# Fitting a Nanobody to a DUF721 Surface

A site that mixes charged and nonpolar groups poses a chemical problem: a binder must cover the nonpolar atoms without burying charges or backbone groups that lack a partner. The target here, a DUF721 domain-containing protein from a Planctomycetota bacterium, presented such a mixture across its helices, strands and loops.

Target sequence, possibly a single domain of the protein: MGDPTRAGDLLKGIIREVKAESRRGDLVDALEQVLGEQQSTHCTVRGFRSGKLVVEVDSSPLYAELSGFRREEIRERMNEILTKRKVASITFRMGGTGHV

Starting nanobody (VHH): EVQLVESGGGLVQPGGSLRLSCAASGRTFSINLMAWFRQAPGQEREFVAGINLRRDKLLYADSVRGRFTNSRDNSKNTLYLQMNSLRAEDTAVYYCAADEGYRLGTRFLASHFKYWGQGTLVTVSS

Co-folded model of the target and the binder:
Amino acid sequence: MGDPTRAGDLLKGIIREVKAESRRGDLVDALEQVLGEQQSTHCTVRGFRSGKLVVEVDSSPLYAELSGFRREEIRERMNEILTKRKVASITFRMGGTGHV
Amino acid sequence: EVQLVESGGGLVQPGGSLRLSCAASGRTFSINLMAWFRQAPGQEREFVAGINLRRDKLLYADSVRGRFTNSRDNSKNTLYLQMNSLRAEDTAVYYCAADEGYRLGTRFLASHFKYWGQGTLVTVSS
């Protein structure tokens, strides 16, 4: 956990945050919990559509591990954590390019 | 399609304070991550402070923790960096950066940001 600063002042815009809350916050939290801090620092969630989660990975060895061996394990563990929606599939991609 | 404009840089004495602003315009609803980076002469661009907008997760580089504070106004279109207890080593061009992705973990790298401002110079000099 980073060092929170004046958190009350920074968080009083609850209405502003509600507009975006349904996007990907719970997915990011679940994925971080499954991967742990070290692996998470290499990952970016790029999209979630029709149950398909797209994750970019900026480490080639990690990409190979996650996409080759752990895709289904990660999906199942995320779904044990998630309460509002479920992940039907995960696509891992090597990072360093834009979205699209 | 997203433009970032920094302001608030200037000359300040050690121990002083300064507040930087980053105004975002364009398709800002697509932005999920914002951060400040800085670059001193002869150095690589370094992370200073960031925010994951969906989780109100604030992150700071160790060198500025306790002295700098990120905040946003009610519109979510402006990111501020309050810099207190400034030191000569804080002298740099400060850049606002933004991205559409949701970064995991606690480390932000410049290569993970698509949109950049022009920079604003902060000079801390006695």

All structures and binding outcomes were computed, and none was tested by experiment. Numbering is sequential along each chain and follows no antibody scheme. Each variant was compared with the parent sequence, meaning the best design up to that point. Edited residues always belong to the binder.

## Variant 1: R103L

R103L replaced a charged CDR3 side chain with a nonpolar one. The starting design had no reliable placement on the target, so the partners of R103 were unknown. The predicted outcome for engagement of the target was a loss. The variant could not be placed either, which left the cause open.

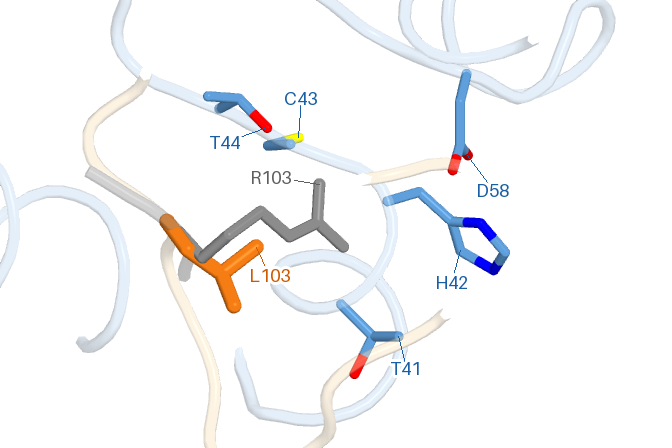
R103L is shown with the old side chain gray, the new one orange, and target T41, H42, C43, T44 and D58 blue. Throughout, dashed lines are the polar contacts of just the one model drawn; the text follows the consensus of the predictions, so the two can differ.

## Variant 2: R54V + D56G

These edits removed opposite charges from CDR2, neither with a known partner. The variant was predicted to bind worse. No dependable contacts emerged to implicate either edit.

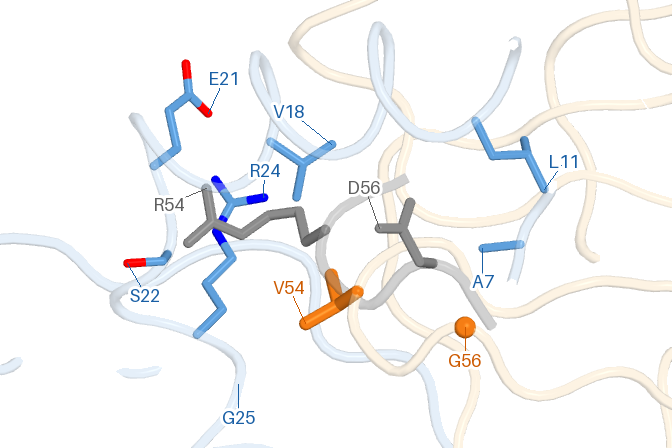
R54V + D56G is shown with target residues including E21, S22, R24 and G25.

## Variant 3: L104G

L104G deleted a CDR3 side chain whose contacts were undefined. With this edit, recognition of the target was expected to deteriorate. Glycine offers less nonpolar surface and loosens a loop, but no trustworthy structure showed whether either effect mattered.

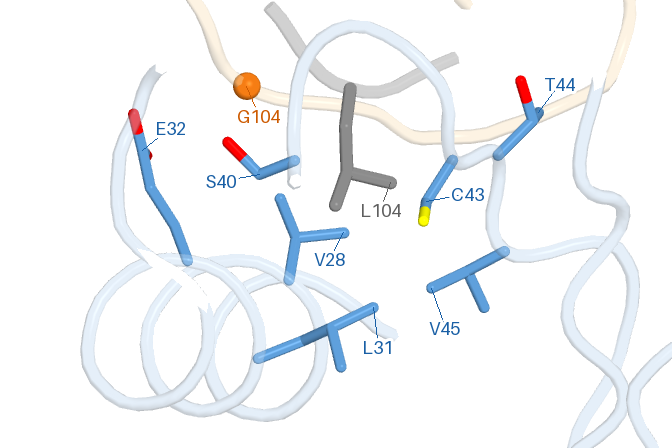
L104G is shown with target residues including V28, L31, E32 and C43.

## Variant 4: D99W + Y102Q

In CDR3, an acid became a large aromatic residue and a tyrosine became an amide. Neither original residue had assignable contacts. The pair amounted to a predicted downgrade to binding, and the complex remained too uncertain to explain it.

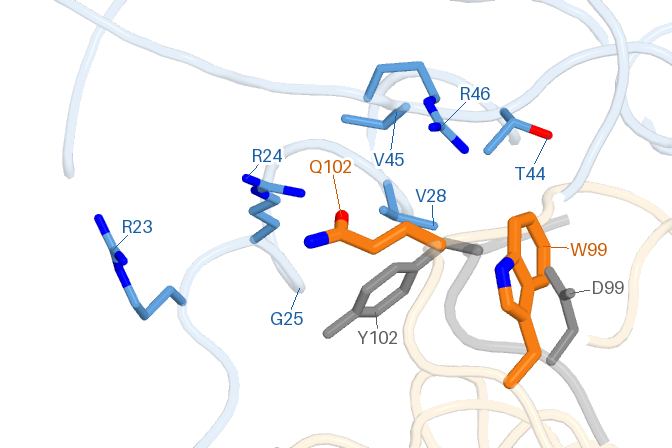
D99W + Y102Q is shown with target residues including V28, T44, V45 and R46.

## Variant 5: D56H

D56H exchanged a CDR2 carboxylate, still without a defined partner, for a mostly neutral ring. The computed outcome was a loss. The negative charge may have been useful, although H56 could not be located reliably against the target.

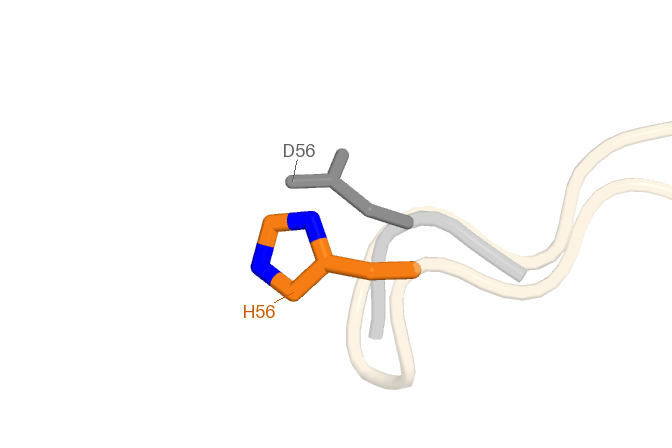
D56H is shown with the old binder laid onto the new pose and no target residue near enough to draw.

## Variant 6: R54N

The parent sequence was still the starting design when R54N shortened and neutralized a CDR2 residue of unknown contacts. This variant was predicted to bind better. A credible complex appeared, with N54 grazing target R23, R24 and G25. Removing a positive charge beside these arginines plausibly relieved repulsion, a benefit that valine or the accompanying D56G could have masked in variant 2. R54N was carried forward.

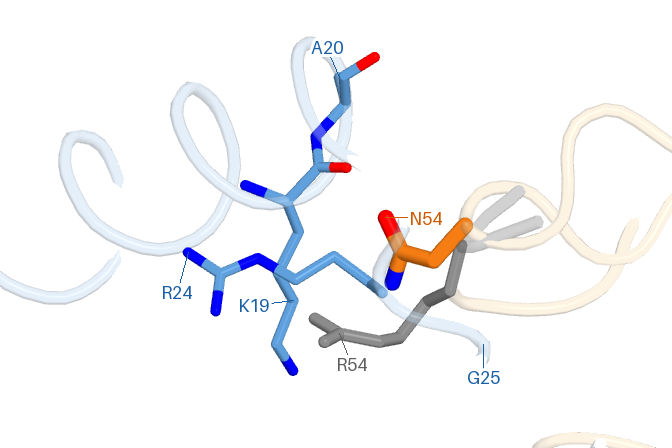
R54N is shown with target K19, A20, R24 and G25, the old binder laid onto the new pose.

## Variant 7: Y102I

Y102I altered a CDR3 residue that rested against target V28 and V45 and formed a main-chain hydrogen bond with V45. Recognition was predicted to improve. I102 kept that bond and the packing on V28, but no longer packed against V45. A smaller aliphatic group may have fitted this nonpolar spot more easily than a ring. Y102I joined the parent sequence.

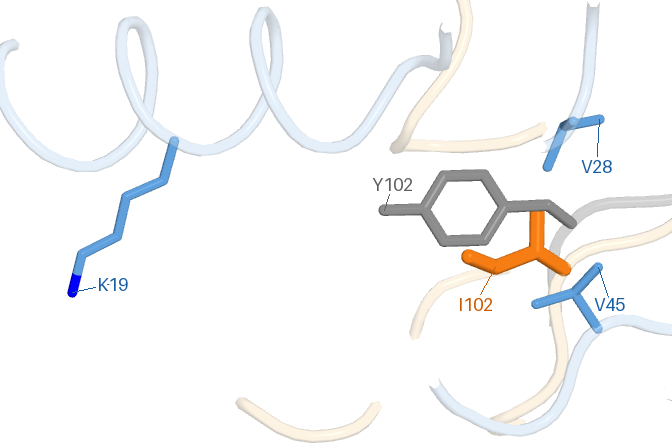
Y102I is shown with target K19, V28 and V45.

## Variant 8: R55N + L104V

R55N changed a CDR2 arginine that lay against target V28 and formed salt bridges with D29 and E32. L104V shortened a leucine nestled among target V28, L31, E32, S40 and C43, its backbone hydrogen-bonded to that of C43.

Together they were a large downgrade to predicted binding, and the binder lost its defined position. Lost charge pairing and poorer filling of the leucine's site were both plausible causes, but they could not be separated.

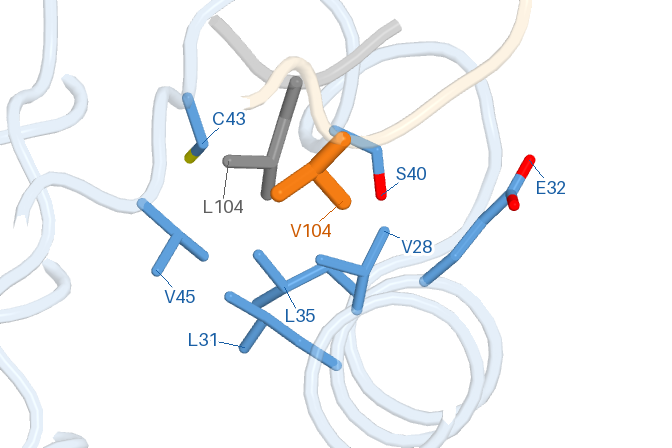
L104V is shown with target residues including V28, L31, L35, S40 and C43.

## Variant 9: I102M

I102M put a flexible, unbranched side chain where isoleucine touched target V28 and bonded to the backbone of V45. The predicted outcome was essentially no change. The binder shifted on the target, and M102 kept both interactions while also packing against V45. The position apparently accepted more than one nonaromatic, hydrophobic shape. The parent sequence retained I102.

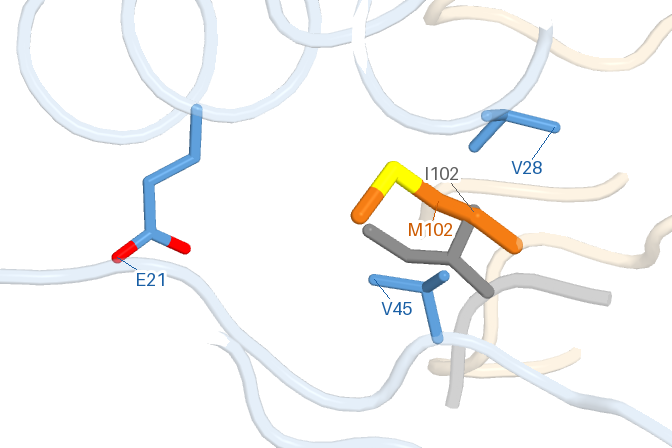
I102M is shown with target E21, V28 and V45.

## Variant 10: L53I + I102Y

L53I altered a CDR2 residue with no persistent target contact, while I102Y restored tyrosine beside target V28 and V45. This variant bound worse in the prediction. I53 found no steady partner, and Y102 packed against target R24, V28 and V45 with its backbone bond intact. Broader contact thus brought no net gain. Variant 7 suggested that tyrosine was the liability, though L53I may have contributed.

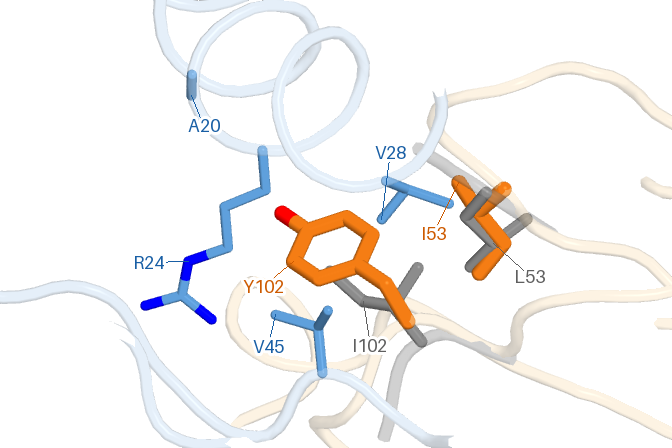
L53I + I102Y is shown with target A20, R24, V28 and V45.

## Variant 11: L104N

L104N substituted a polar amide for the leucine that packed among target V28, L31, E32, S40 and C43. Modelled recognition deteriorated sharply, and no convincing complex remained. This single edit isolated the importance of position 104. Asparagine is costly to strip of water and probably could not replace leucine's hydrophobic packing.

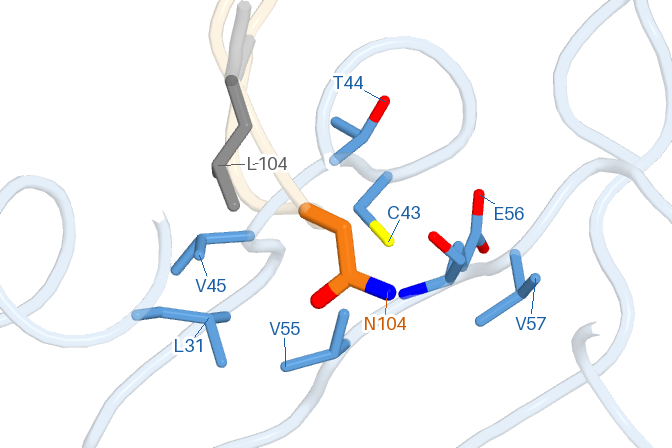
L104N is overlaid on the earlier pose, with target residues including L31, C43, T44 and V45.

## Variant 12: L104R

L104R put a long, positive side chain in place of the same leucine, whose neighbors included the acidic target E32. It was a large predicted downgrade, and the arginine's contacts could not be established. A nearby acid apparently did not compensate for bringing a charge toward target V28 and L31.

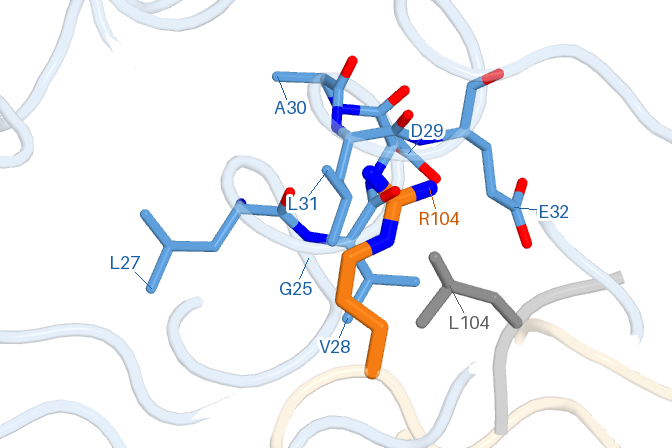
L104R is overlaid on the earlier pose, with target residues including V28, D29, L31 and E32.

## Variant 13: G105P + S111N

Both edits fell in CDR3, where the backbone of G105 hydrogen-bonded to target E32 and S111 only brushed target G98. The computed outcome was a large loss, with no reliable binding geometry. Proline lacks a backbone NH and restricts loop shape, so it may have disrupted the bond to E32. An effect of S111N could not be excluded.

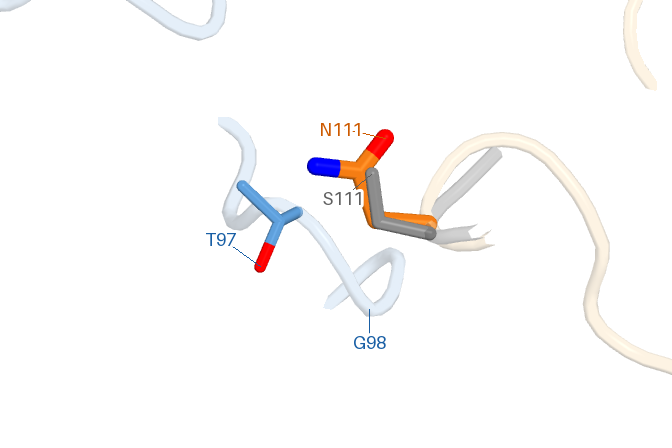
S111N is overlaid on the earlier pose, with target T97 and G98.

## Variant 14: R103N + L104N

Adjacent CDR3 residues both became asparagine. R103 had hydrogen-bonded to target T44 and to the backbone of T41 and C43, while L104 had packed between the target's helical and strand residues. The variant was predicted to bind far worse and had no settled placement. Asparagine may have lacked arginine's reach, but L104N alone had already caused a large loss, so the cost of R103N stayed unknown.

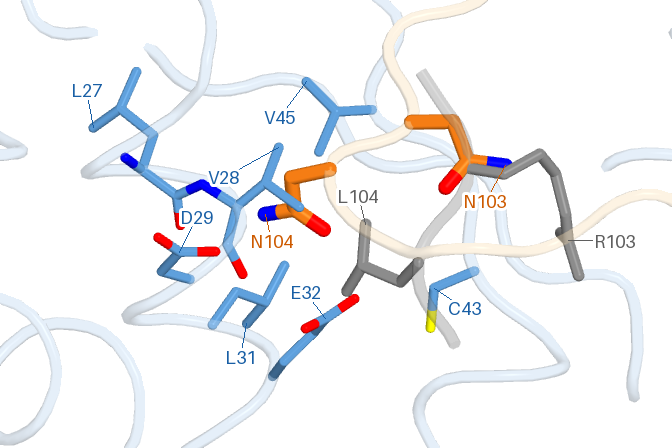
R103N + L104N is overlaid on the earlier pose, with target residues including V28, L31, E32 and C43.

## Variant 15: N32W + G105Q

N32W enlarged a CDR1 residue lacking any lasting contact, and G105Q added a side chain to the glycine bonded to target E32. Recognition was expected to deteriorate severely, and the new contacts were indeterminate. As in variant 13, the loop may have needed glycine's small size or flexibility, although neither variant tested this alone.

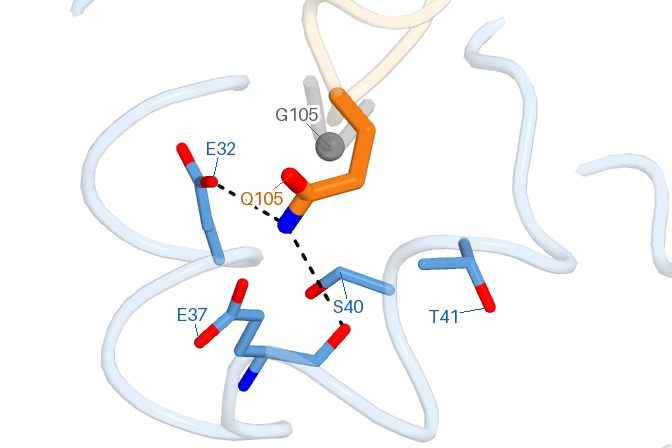
G105Q is shown with target E32, E37, S40 and T41.

## Variant 16: I31L + N54Y

I31L changed a CDR1 residue with no regular target partner, and N54Y enlarged one that now leaned on target R23. The pair was an upgrade to predicted binding.

Binder L31 still made no steady contact. Y54 packed along target R23, R24, G25 and V28, hydrogen-bonded to the backbone of R24 and G25, and bonded through its own backbone to R23. A neutral ring bearing a hydroxyl suits such a mixed surface, which offered a likely explanation, although the edits were not tested separately. Both were carried forward.

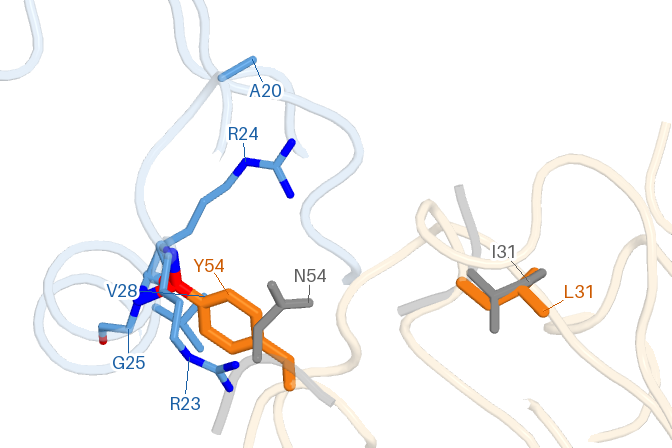
I31L + N54Y is shown with target A20, R23, R24, G25 and V28.

## Variant 17: T106D + S111R

These edits added opposite charges to CDR3. T106 had no consistent contact, and S111 skimmed target T97, G98 and H99. The predicted outcome for engagement was an improvement. D106 remained without a partner, while R111 lightly touched target D58. Attraction to that acid may have helped, but so faint a contact did not fully explain the gain. Both edits entered the parent sequence.

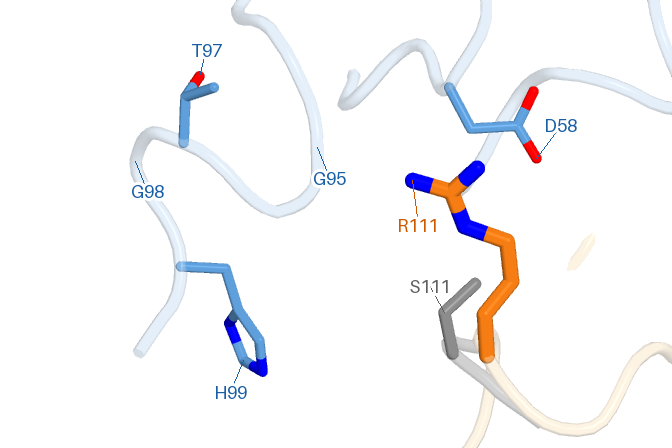
S111R is shown with target D58, G95, T97, G98 and H99.

## Variant 18: I102F + L109K

I102F introduced a ring where isoleucine met target V28 and the V45 backbone, and L109K charged a CDR3 position with no stable contact. The variant was computed to bind far worse. F102 preserved the old interactions and reached target R23, which also gained a hydrogen bond from the backbone of binder F29. K109 stayed unengaged. These contacts did not explain the loss, although it echoed the poorer results with an aromatic residue at position 102.

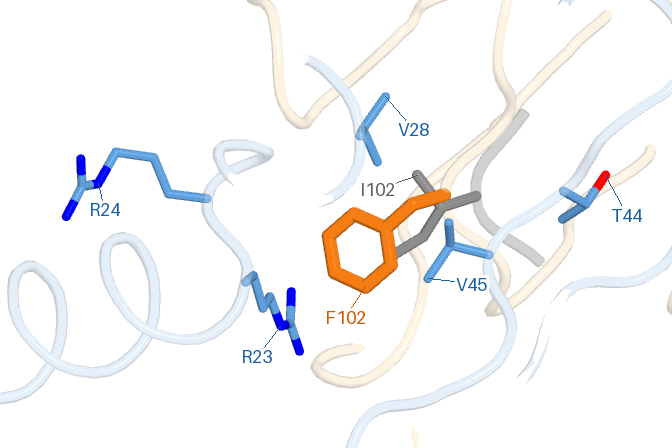
I102F is shown with target R23, R24, V28, T44 and V45.

## Variant 19: Y54R + I102W

These edits replaced residues that both packed against target V28 in the parent sequence, with I102 also bonded to the V45 backbone. Predicted recognition deteriorated greatly, and the binder could no longer be placed with confidence. Renewed repulsion from target R23 and R24, or excess bulk at position 102, would each have agreed with earlier variants.

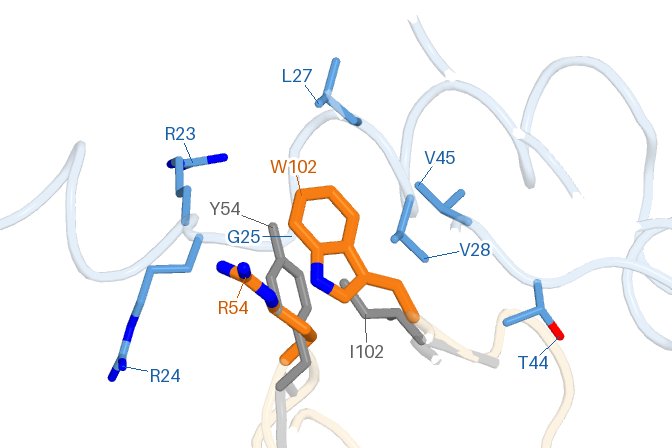
Y54R + I102W is shown with target residues including R23, R24, V28 and V45.

## The resulting design

Variant 17 was the best design overall, differing from the start by I31L + R54Y + Y102I + T106D + S111R. Its predicted binding was far better than that of the starting nanobody, although confidence in the modelled interface was only moderate.

Final sequence: EVQLVESGGGLVQPGGSLRLSCAASGRTFSLNLMAWFRQAPGQEREFVAGINLYRDKLLYADSVRGRFTNSRDNSKNTLYLQMNSLRAEDTAVYYCAADEGIRLGDRFLARHFKYWGQGTLVTVSS

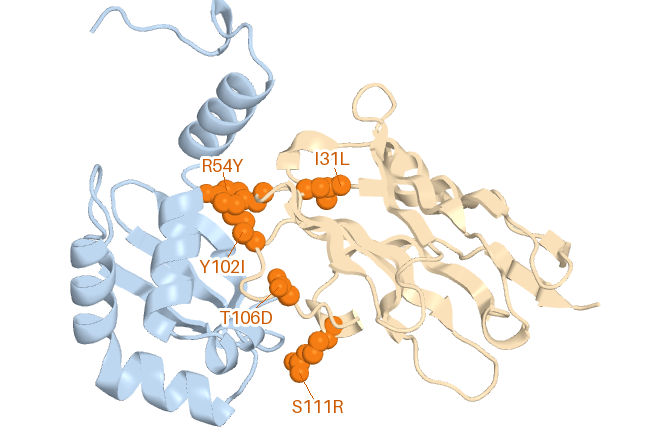
The final complex is shown with the target pale blue, the binder pale orange and the side chains that differ from the start as orange spheres.

## What the target wanted from a binder

The predictions favored a CDR3 that paired with the target's strand, through backbone bonds from binder positions 102 and 104 to target V45 and C43. Leucine at 104 was the clearest preference, packing beside target V28 and L31. Position 102 suited isoleucine or methionine. Binder R103 supplied hydrogen bonds to target T41, C43 and T44, and G105 offered its backbone to target E32.

Around this core, the favored design set a neutral tyrosine at position 54 against target V28 and complemented the surrounding charges. Binder R55 paired with target D29 and E32, binder D56 with target R16, and binder D99 with target R46, while binder H112 hydrogen-bonded to target D58. Binder D106 and R111 were supported only as a pair.

The predictions argued against polar, charged or very small residues at 104 and against arginine at 54. They also disfavored tyrosine at 102, leucine at 103 and histidine at 56. With less certainty, because the evidence came from combined edits, they discouraged other aromatic rings at 102 and the replacement of binder R55, D99 or G105.